Q: The target is a phospholipid/cholesterol/gamma-HCH transporter ATP-binding protein from Ichthyocystis: MRAFSYRAIYLSGVDFFRGQTKVLSDIGFSVGAGELVAVMGHSGCGKTTLLELVSGLLFPTKGVVEICHRNLNICTTGELFGIRRQMGILFQTGALFGDLSVFDNVAFPLRELTFLPEDAVRDLTWMKLEAVGLRSAAQLFPAELSGGMARRVALARAVALDPRVLLCDEPFSGLDPVSVRTTANLIRSVTDIFRSATMVITHNIGESIRIFDRIFLLMGGSLVFDGSSEDMFSSENEMVKNFISGKFDKSPSKSVPLSDLTLAENLRIS

The starting binder is a nanobody: QVQLVESGGGLVQVGGSLRLSCVVSGSIRYYLIMGWYRQAPGKRREMVADIFFLGFPIYAGSVKGRFTISRDNAKKTSYLQMNNVKPEDTGVYYCRLVYFSIYWGQGTQVTVSS

This is the structural model for those sequences.
């Protein structure tokens, strides 16, 4: 049994309005160091907004968001920058710099955000590439990579600074079942090695489900389930049962779609 | 070529203190994680504390507030300061290094007696 003694992500009583529309209502949960959780739900349920709140790109209308025991609502701009350096993100789009080698992509955060000498950058970059099984590909460029290799490089870059929080935005999208299993196992392995509090936004309830310590189900802006995958599949809650079976379609109102501009695009340059 | 040698184990009374040391051989300047794990009789090896090269320690809930991990780069040594020890802290304590591979020491026995 994994011990999750350090809560790197903590939300309590969180509401969020986008204009007049309540997007999130009374959201509360925590994620500990070394804990790997999924946030699931249909399009438009508030998953992207939740990711933006955890990253500090948005601030709650009500309630508390703490990252690494710092309340984001009262942080200065400088404090928020420091908290963001404790975050890594695996982007849905991959987002590798095409003009940089694999090595240089993974080294980029170390070079831009630390004062480490180049021999340290080199050694740490090699070790991160080894952790994702791509040391031999270090000289390649993104155009030369398979989709699976590109995901591994992006993950190595996301953990380049040993982040306390790792956010993965739809990391299984577009993958066949074997590739989903491989990517899921890699995310599990990285979480275990680096002890990150890892939150994965996903709708995949098949090949990936077994890696998660806990699953959060978000419906209509509310958290309707928080438990293990085993608890989820044995749940008596009709909303949970309907989500698992694919029967939840009771009025997917065409409410304003959440922006598809990802957290990744806002953080990639920062 | 990389070897980890633990020392500082022994008998300690409940409520007492003990300091474990782990010396890393070789020319290692940079690493991902140094850590301390323990194994009680009949149980699986469990994490006690990890410290990352880039800066922060993580502790098992059972030891948080009582144990402190630290390091001395000049001596290539990591330390586990064990304060206010309890009988459940009894076990073999292993030093762990995550470098290009995972390396383990041979262990040092800690026995907490009343």
């Amino acid at each position: 049994m994994r011990a999750f003694s350090y809560r790197a992500i903590y939300l309590s009583g969180v509401d969020f309005f986008r204009g007049q529309t309540k997007v999130l209502s009374d959201i509360g949960f925590s994620v500990g160091a070394g804990e790997l959780v999924a946030v699931m739900g249909h399009s438009g349920c508030g998953k992207t907004t939740l990711l933006e709140l955890v990253s500090g790109l948005l601030f709650p209308t009500k309630g508390v968001v703490e990252i690494c025991h710092r309340n984001l609502n009262i942080c200065t701009t400088g404090e928020l920058f420091g908290i963001r350096r404790q975050m890594g993100i695996l982007f849905q789009t991959g987002a590798l710099f095409g003009d940089l080698s694999v090595f240089d992509n993974v080294a980029f955060p170390l070079r831009e955000l630390t004062f480490l000498p180049e021999d340290a950058v080199r050694d740490l970059t090699w070790m991160k590439l080894e952790a994702v099984g791509l040391r031999s590909a270090a000289q390649l460029f993104p155009a030369e990579l398979s989709g699976g290799m590109a995901r591994r490089v992006a993950l190595a870059r996301a953990v380049a600074l040993d982040p306390r929080v790792l956010l993965c935005d739809e990391p299984f999208s577009g993958l066949d079942p074997v590739s989903v299993r491989t990517t899921a196992n890699l995310i599990r392995s990285v979480t275990d090695i680096f002890r990150s509090a890892t939150m994965v936004i996903t709708h995949n309830i098949g090949e990936s489900i077994r890696i998660f310590d806990r699953i959060f189900l978000l419906m209509g802006g509310s958290l309707v389930f928080d438990g293990s995958s085993e608890d989820m599949f044995s749940s008596e809650n009709e909303m949970v049962k309907n989500f698992i079976s694919g029967k939840f379609d009771k009025s997917p109102s065409k409410s304003v779609p959440l922006s598809d501009l990802t957290l990744a695009e806002n953080l990639r340059i920062s | 070529q990389v070897q980890l040698v633990e020392s500082g184990g022994g008998l300690v009374q409940v409520g007492g203190s003990l300091r474990l040391s782990c010396v890393v051989s070789g020319s290692i300047r940079y690493y991902l994680i140094m850590g301390w794990y323990r194994q009680a009789p009949g149980k699986r090896r469990e994490m006690v504390a990890d410290i990352f090269f880039l800066g922060f320690p993580i502790y098992a809930g059972s030891v948080k507030g009582r144990f402190t991990i630290s390091r001395d780069n000049a001596k290539k040594t990591s330390y586990l300061q064990m304060n206010n020890v309890k009988p459940e802290d009894t076990g073999v304590y292993y030093c762990r290094l995550v470098y290009f591979s995972i390396y383990w020491g041979q262990g040092t026995q800690v026995t907490v007696s009343s």

Where do they meet?

A: Numbering each chain sequentially, the nanobody's CDR1 and CDR3 loops lie mainly along the target helix spanning Asp119 to Glu130. CDR2 reaches the target's Leu116 and Leu124 and the stretches around Asp162 and Arg195. Every structure and binding verdict here is computed, and none is measured.

Q: Call the best design so far the parent. In CDR2, Phe53 rests against the target's Leu124. Is Phe53Leu tolerated without loss of affinity?

A: No, predicted affinity falls. The candidate has no reliable placement, so its contacts are unknown, but the smaller leucine may cover Leu124 less well.

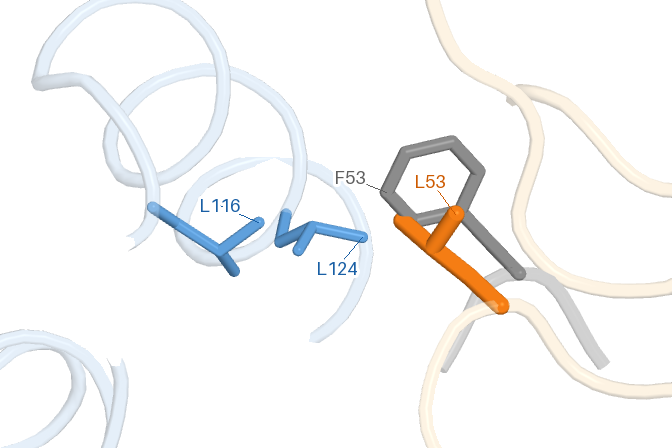
Phe53Leu, with the old side chain gray, the new one orange, and target residues Leu116 and Leu124 blue. In every panel, a dashed line is a polar contact in that particular model; the discussion ignores those that don't recur across predictions.

Q: Arg29 in CDR1 forms a salt bridge with the target's Asp119. What does Arg29Ile do to affinity?

A: It reduces predicted affinity and leaves the pose uncertain. Isoleucine has no charge to pair with aspartate, which is the likely cost.

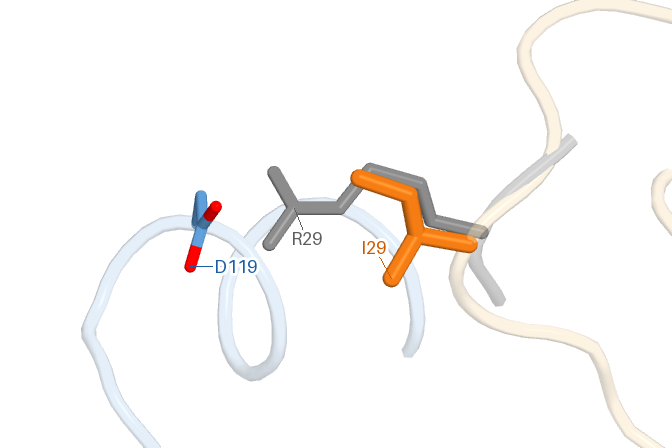
Arg29Ile beside the target's Asp119.

Q: Tyr31 in CDR1 only grazes the target's Leu124 and Met127. Would Tyr31Asp disrupt binding?

A: Yes, modelled binding weakens, and no dependable pose emerges. Such light contacts hardly explain this, though a carboxylate may sit poorly beside nonpolar residues.

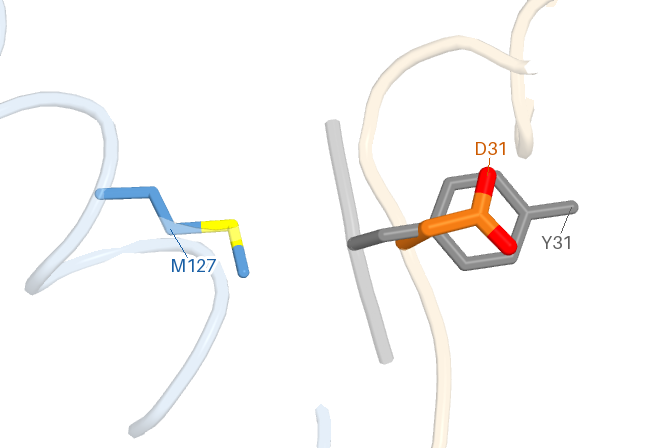
Tyr31Asp with the target's Met127.

Q: Leu54 in CDR2 nestles against the target's Leu116, Leu161 and Asp162. Which binds more strongly, Leu54Tyr or the parent?

A: The parent is predicted to. The candidate cannot be placed with confidence, perhaps because a rigid phenol ring is too bulky for this spot.

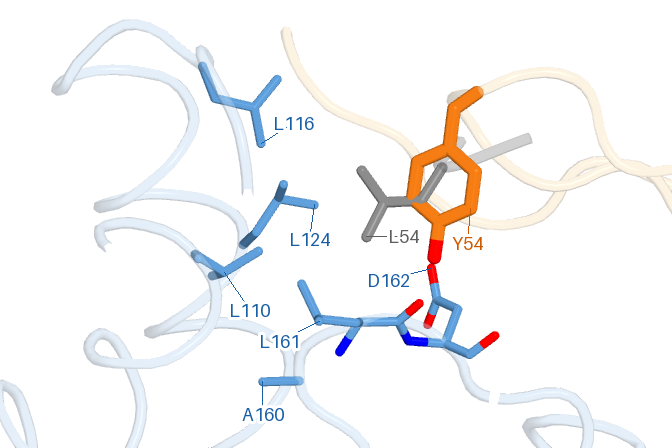
Leu54Tyr laid onto the parent's pose, with target residues including Leu116, Leu161 and Asp162.

Q: Phe100 in CDR3 lies against the target's Trp126, Met127 and Arg135. Does Phe100Val weaken or strengthen the grip?

A: It greatly weakens the predicted grip, and the pose becomes doubtful. Valine probably cannot span the aromatic, sulfur-bearing and cationic side chains that a phenyl ring suits.

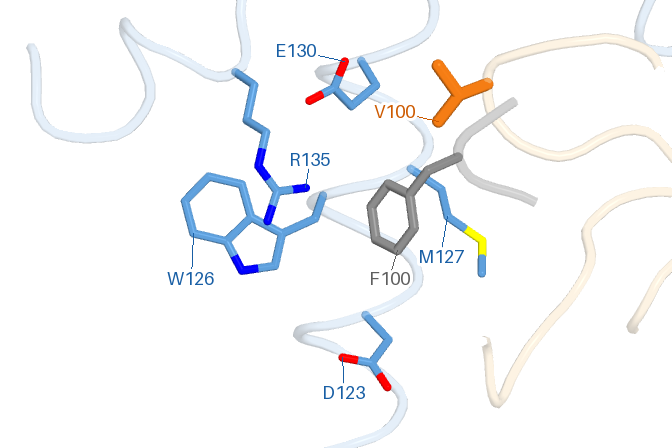
Phe100Val with target residues including Trp126, Met127 and Arg135.

Q: Its CDR3 neighbour Tyr99 touches the target's Met127. Is Tyr99Ile tolerated?

A: No, computed affinity drops, with no trustworthy pose. Being hydrophobic seems insufficient here, and the short, branched isoleucine may lack the reach.

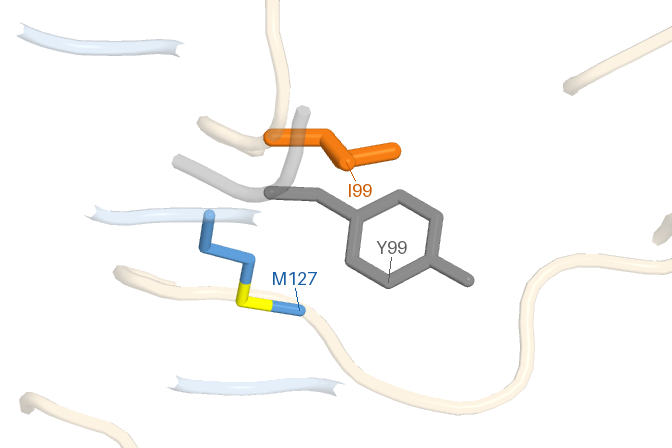
Tyr99Ile beside the target's Met127.

Q: Tyr30 in CDR1 hydrogen-bonds to the target's Asp119 and lies along Asp119, Ala120 and Asp123. What does Tyr30Ile do to affinity?

A: It lowers expected affinity. The new contacts are uncertain, but isoleucine lacks both the hydroxyl and the flat ring that probably fit this part of the helix.

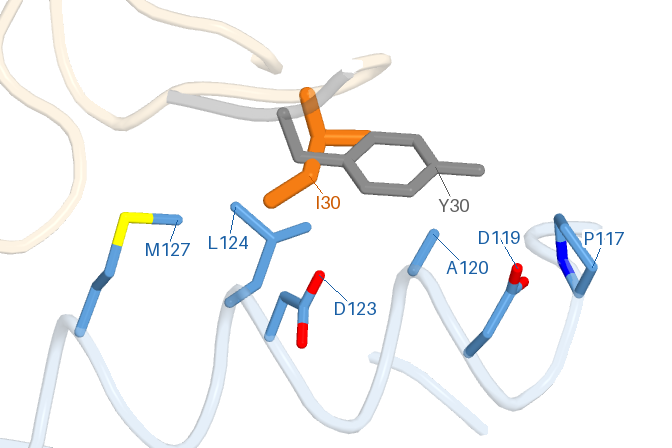
Tyr30Ile with target residues including Asp119, Ala120 and Asp123.

Q: Back at the binder's Arg29, paired with the target's Asp119, would Arg29Lys disrupt binding?

A: No, it enhances predicted binding, and this candidate becomes the parent. Lysine keeps the salt bridge, and the binder's Ile33 gains contact with the target's Phe194. Together with the isoleucine result, this suggests that the positive charge matters. Lysine's edge over arginine is less clear, but it may let CDR1 settle differently.

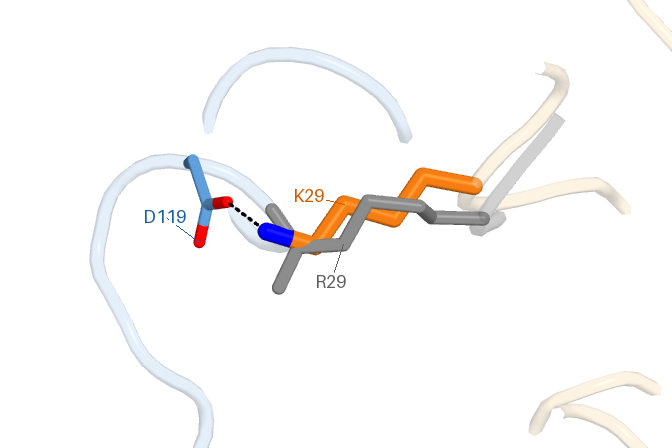
Arg29Lys beside the target's Asp119.

Q: Leu32 in CDR1 sits among the target's Met127, Lys128 and Phe194. How does Leu32Tyr rank against the new parent?

A: The parent is predicted to bind far more strongly. The candidate finds no convincing pose, plausibly because tyrosine overfills a space that fits leucine.

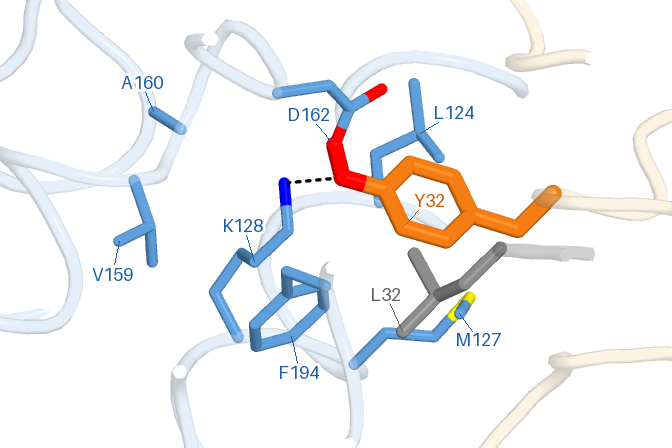
Leu32Tyr with target residues including Met127, Lys128 and Phe194.

Q: In this parent, Phe100 contacts the target's Trp126, Met127, Glu130 and Arg135. Does Phe100Leu loosen or tighten the grip?

A: It sharply loosens the modelled grip, leaving the placement unresolved. Leucine is larger than valine yet also falls far short, which points to a need for the broad, flat ring.

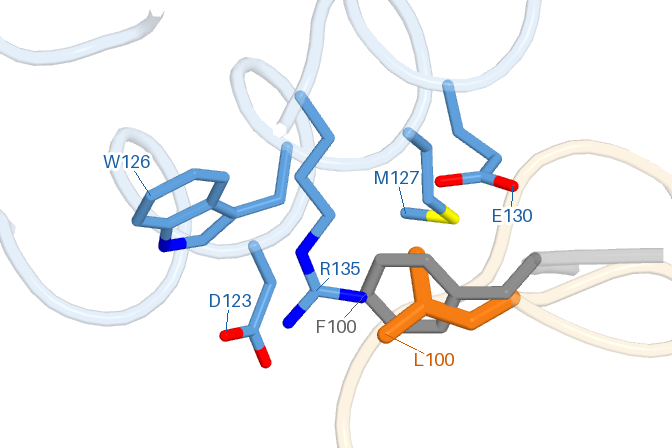
Phe100Leu with target residues including Trp126, Met127, Glu130 and Arg135.

Q: The binder's Tyr99 still leans on the target's Met127. Is Tyr99Arg tolerated without loss of affinity?

A: Yes, predicted affinity even improves, and the substitution is carried forward. Arg99 keeps the Met127 contact and adds a salt bridge to the target's Asp123. Elsewhere, the binder's Leu54 gains a backbone hydrogen bond with the target's Asp162, while the binder's Ile33 parts from the target's Phe194. Unlike isoleucine, arginine offers a long stem for packing and a charged tip, which probably explains the gain.

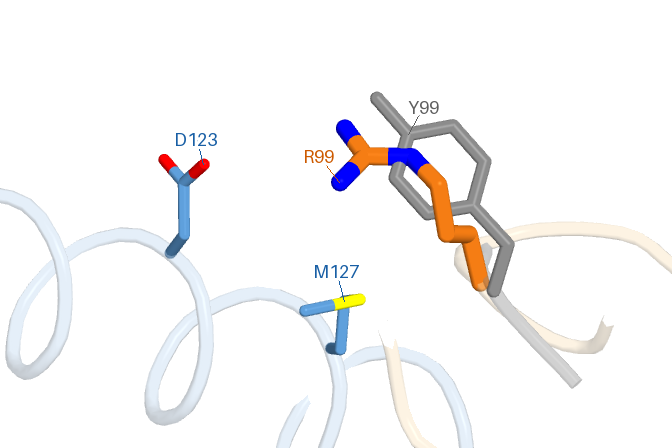
Tyr99Arg with the target's Asp123 and Met127.

Q: Phe56 in CDR2 rests on the target's Arg164. What does Phe56Trp do to affinity?

A: It leaves computed affinity about the same, so the parent stays. Tryptophan also rests on Arg164, but the binder loses its Leu54 backbone hydrogen bond and the contact from its Phe52 to the target's Arg195. A larger ring apparently brings no net benefit.

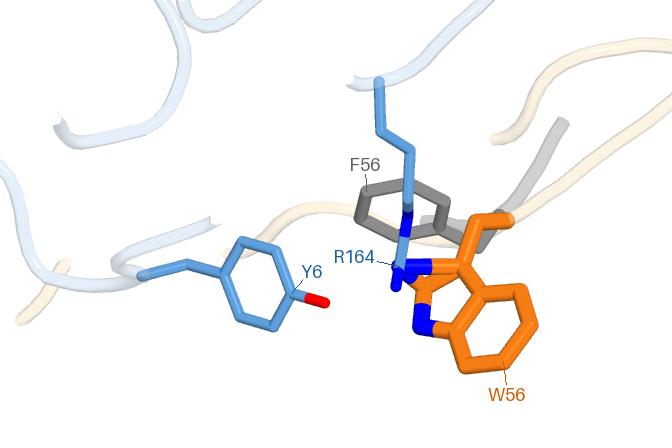
Phe56Trp with the target's Tyr6 and Arg164.

Q: Would Phe100Gly, at the binder position facing the target's Trp126, Met127, Glu130 and Arg135, disrupt binding?

A: Yes, predicted binding suffers severely. Glycine makes no lasting contact with the target, and the binder's Leu54 loses touch with the target's Leu116. As with valine and leucine, removing the ring seems to remove an anchor.

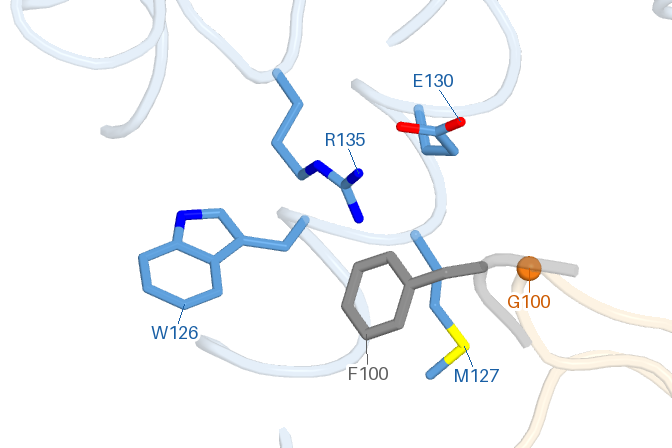
Phe100Gly with the target's Trp126, Met127, Glu130 and Arg135.

Q: Return to the binder's Phe56, lying against the target's Arg164. Which binds more strongly, Phe56Arg or the parent?

A: The candidate is predicted to, and it becomes the parent. Arg56 still lies against Arg164 and now hydrogen-bonds to the target backbone at Pro163, Phe194 and Arg195. The binder's Leu32 loses the target's Met127, and its framework residues Tyr37 and Met47 lose, respectively, a hydrogen bond and packing with the target's Arg195. The new backbone bonds, which neither aromatic residue makes, presumably outweigh these losses and the closeness of two positive charges.

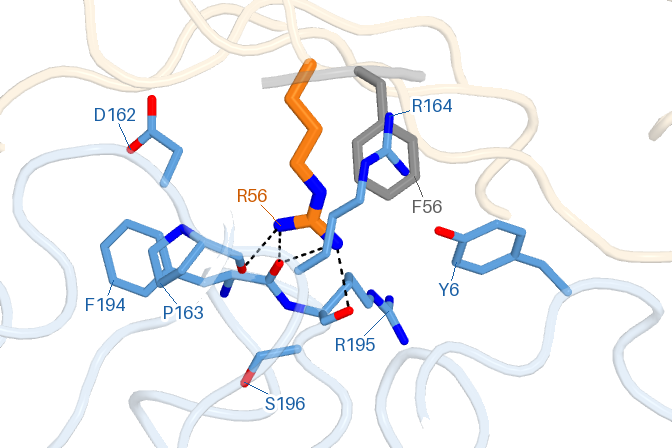
Phe56Arg with target residues including Pro163, Arg164, Phe194 and Arg195.

Q: Phe52 in CDR2 presses against the target's Asp162 and Phe194. Does Phe52Gly weaken or strengthen the grip?

A: It weakens the predicted grip by a wide margin. Glycine only brushes Asp162, and the pose shifts. The binder's Leu32 regains the target's Met127, and its Ile33 meets the target's Ile193 and Phe194. However, the binder's Arg56 loses contact with the target's Arg164 and its bonds to Pro163 and Phe194. The ring probably both fills space and holds CDR2 in position.

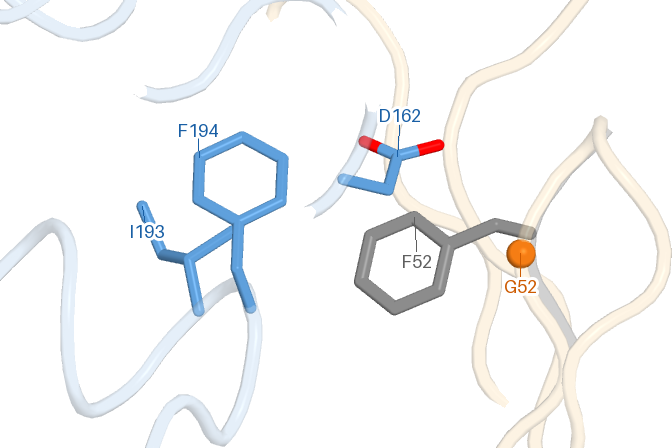
Phe52Gly with the target's Asp162, Ile193 and Phe194.

Q: Which design is best overall?

A: The one carrying Arg29Lys, Phe56Arg and Tyr99Arg. It is predicted to bind far better than the start, and its interface is modelled with confidence.

Its sequence is: QVQLVESGGGLVQVGGSLRLSCVVSGSIKYYLIMGWYRQAPGKRREMVADIFFLGRPIYAGSVKGRFTISRDNAKKTSYLQMNNVKPEDTGVYYCRLVRFSIYWGQGTQVTVSS

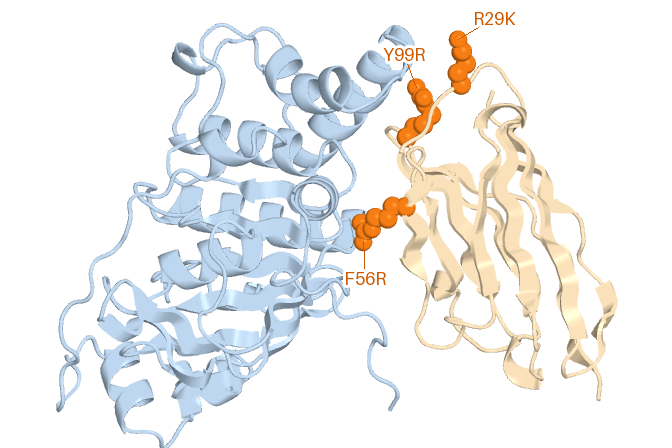
The final complex, with the target pale blue, the binder pale orange, and the Arg29Lys, Phe56Arg and Tyr99Arg side chains as orange spheres.

Q: What does this target want from a binder?

A: The predictions favor closely fitted hydrophobic side chains, supported by positive ones with specific partners. The binder's Phe100 suits the target's Trp126 and Met127 patch, while its Phe52 and Leu32 meet the target's Phe194. Its Phe53 and Leu54 cover the target's leucines, and its Tyr30 lies along the helix. For polar contacts, they favor lysine at 29 facing the target's Asp119, arginine at 99 facing the target's Asp123, and arginine at 56 bonding to the target backbone.

They argue against shrinking the binder's rings at 52, 53 and 100, swapping its leucines at 32 and 54 for tyrosine, putting isoleucine at 29, 30 or 99, and placing aspartate at 31. The largest predicted penalties fall at 32, 52 and 100, so those side chains are the first to preserve.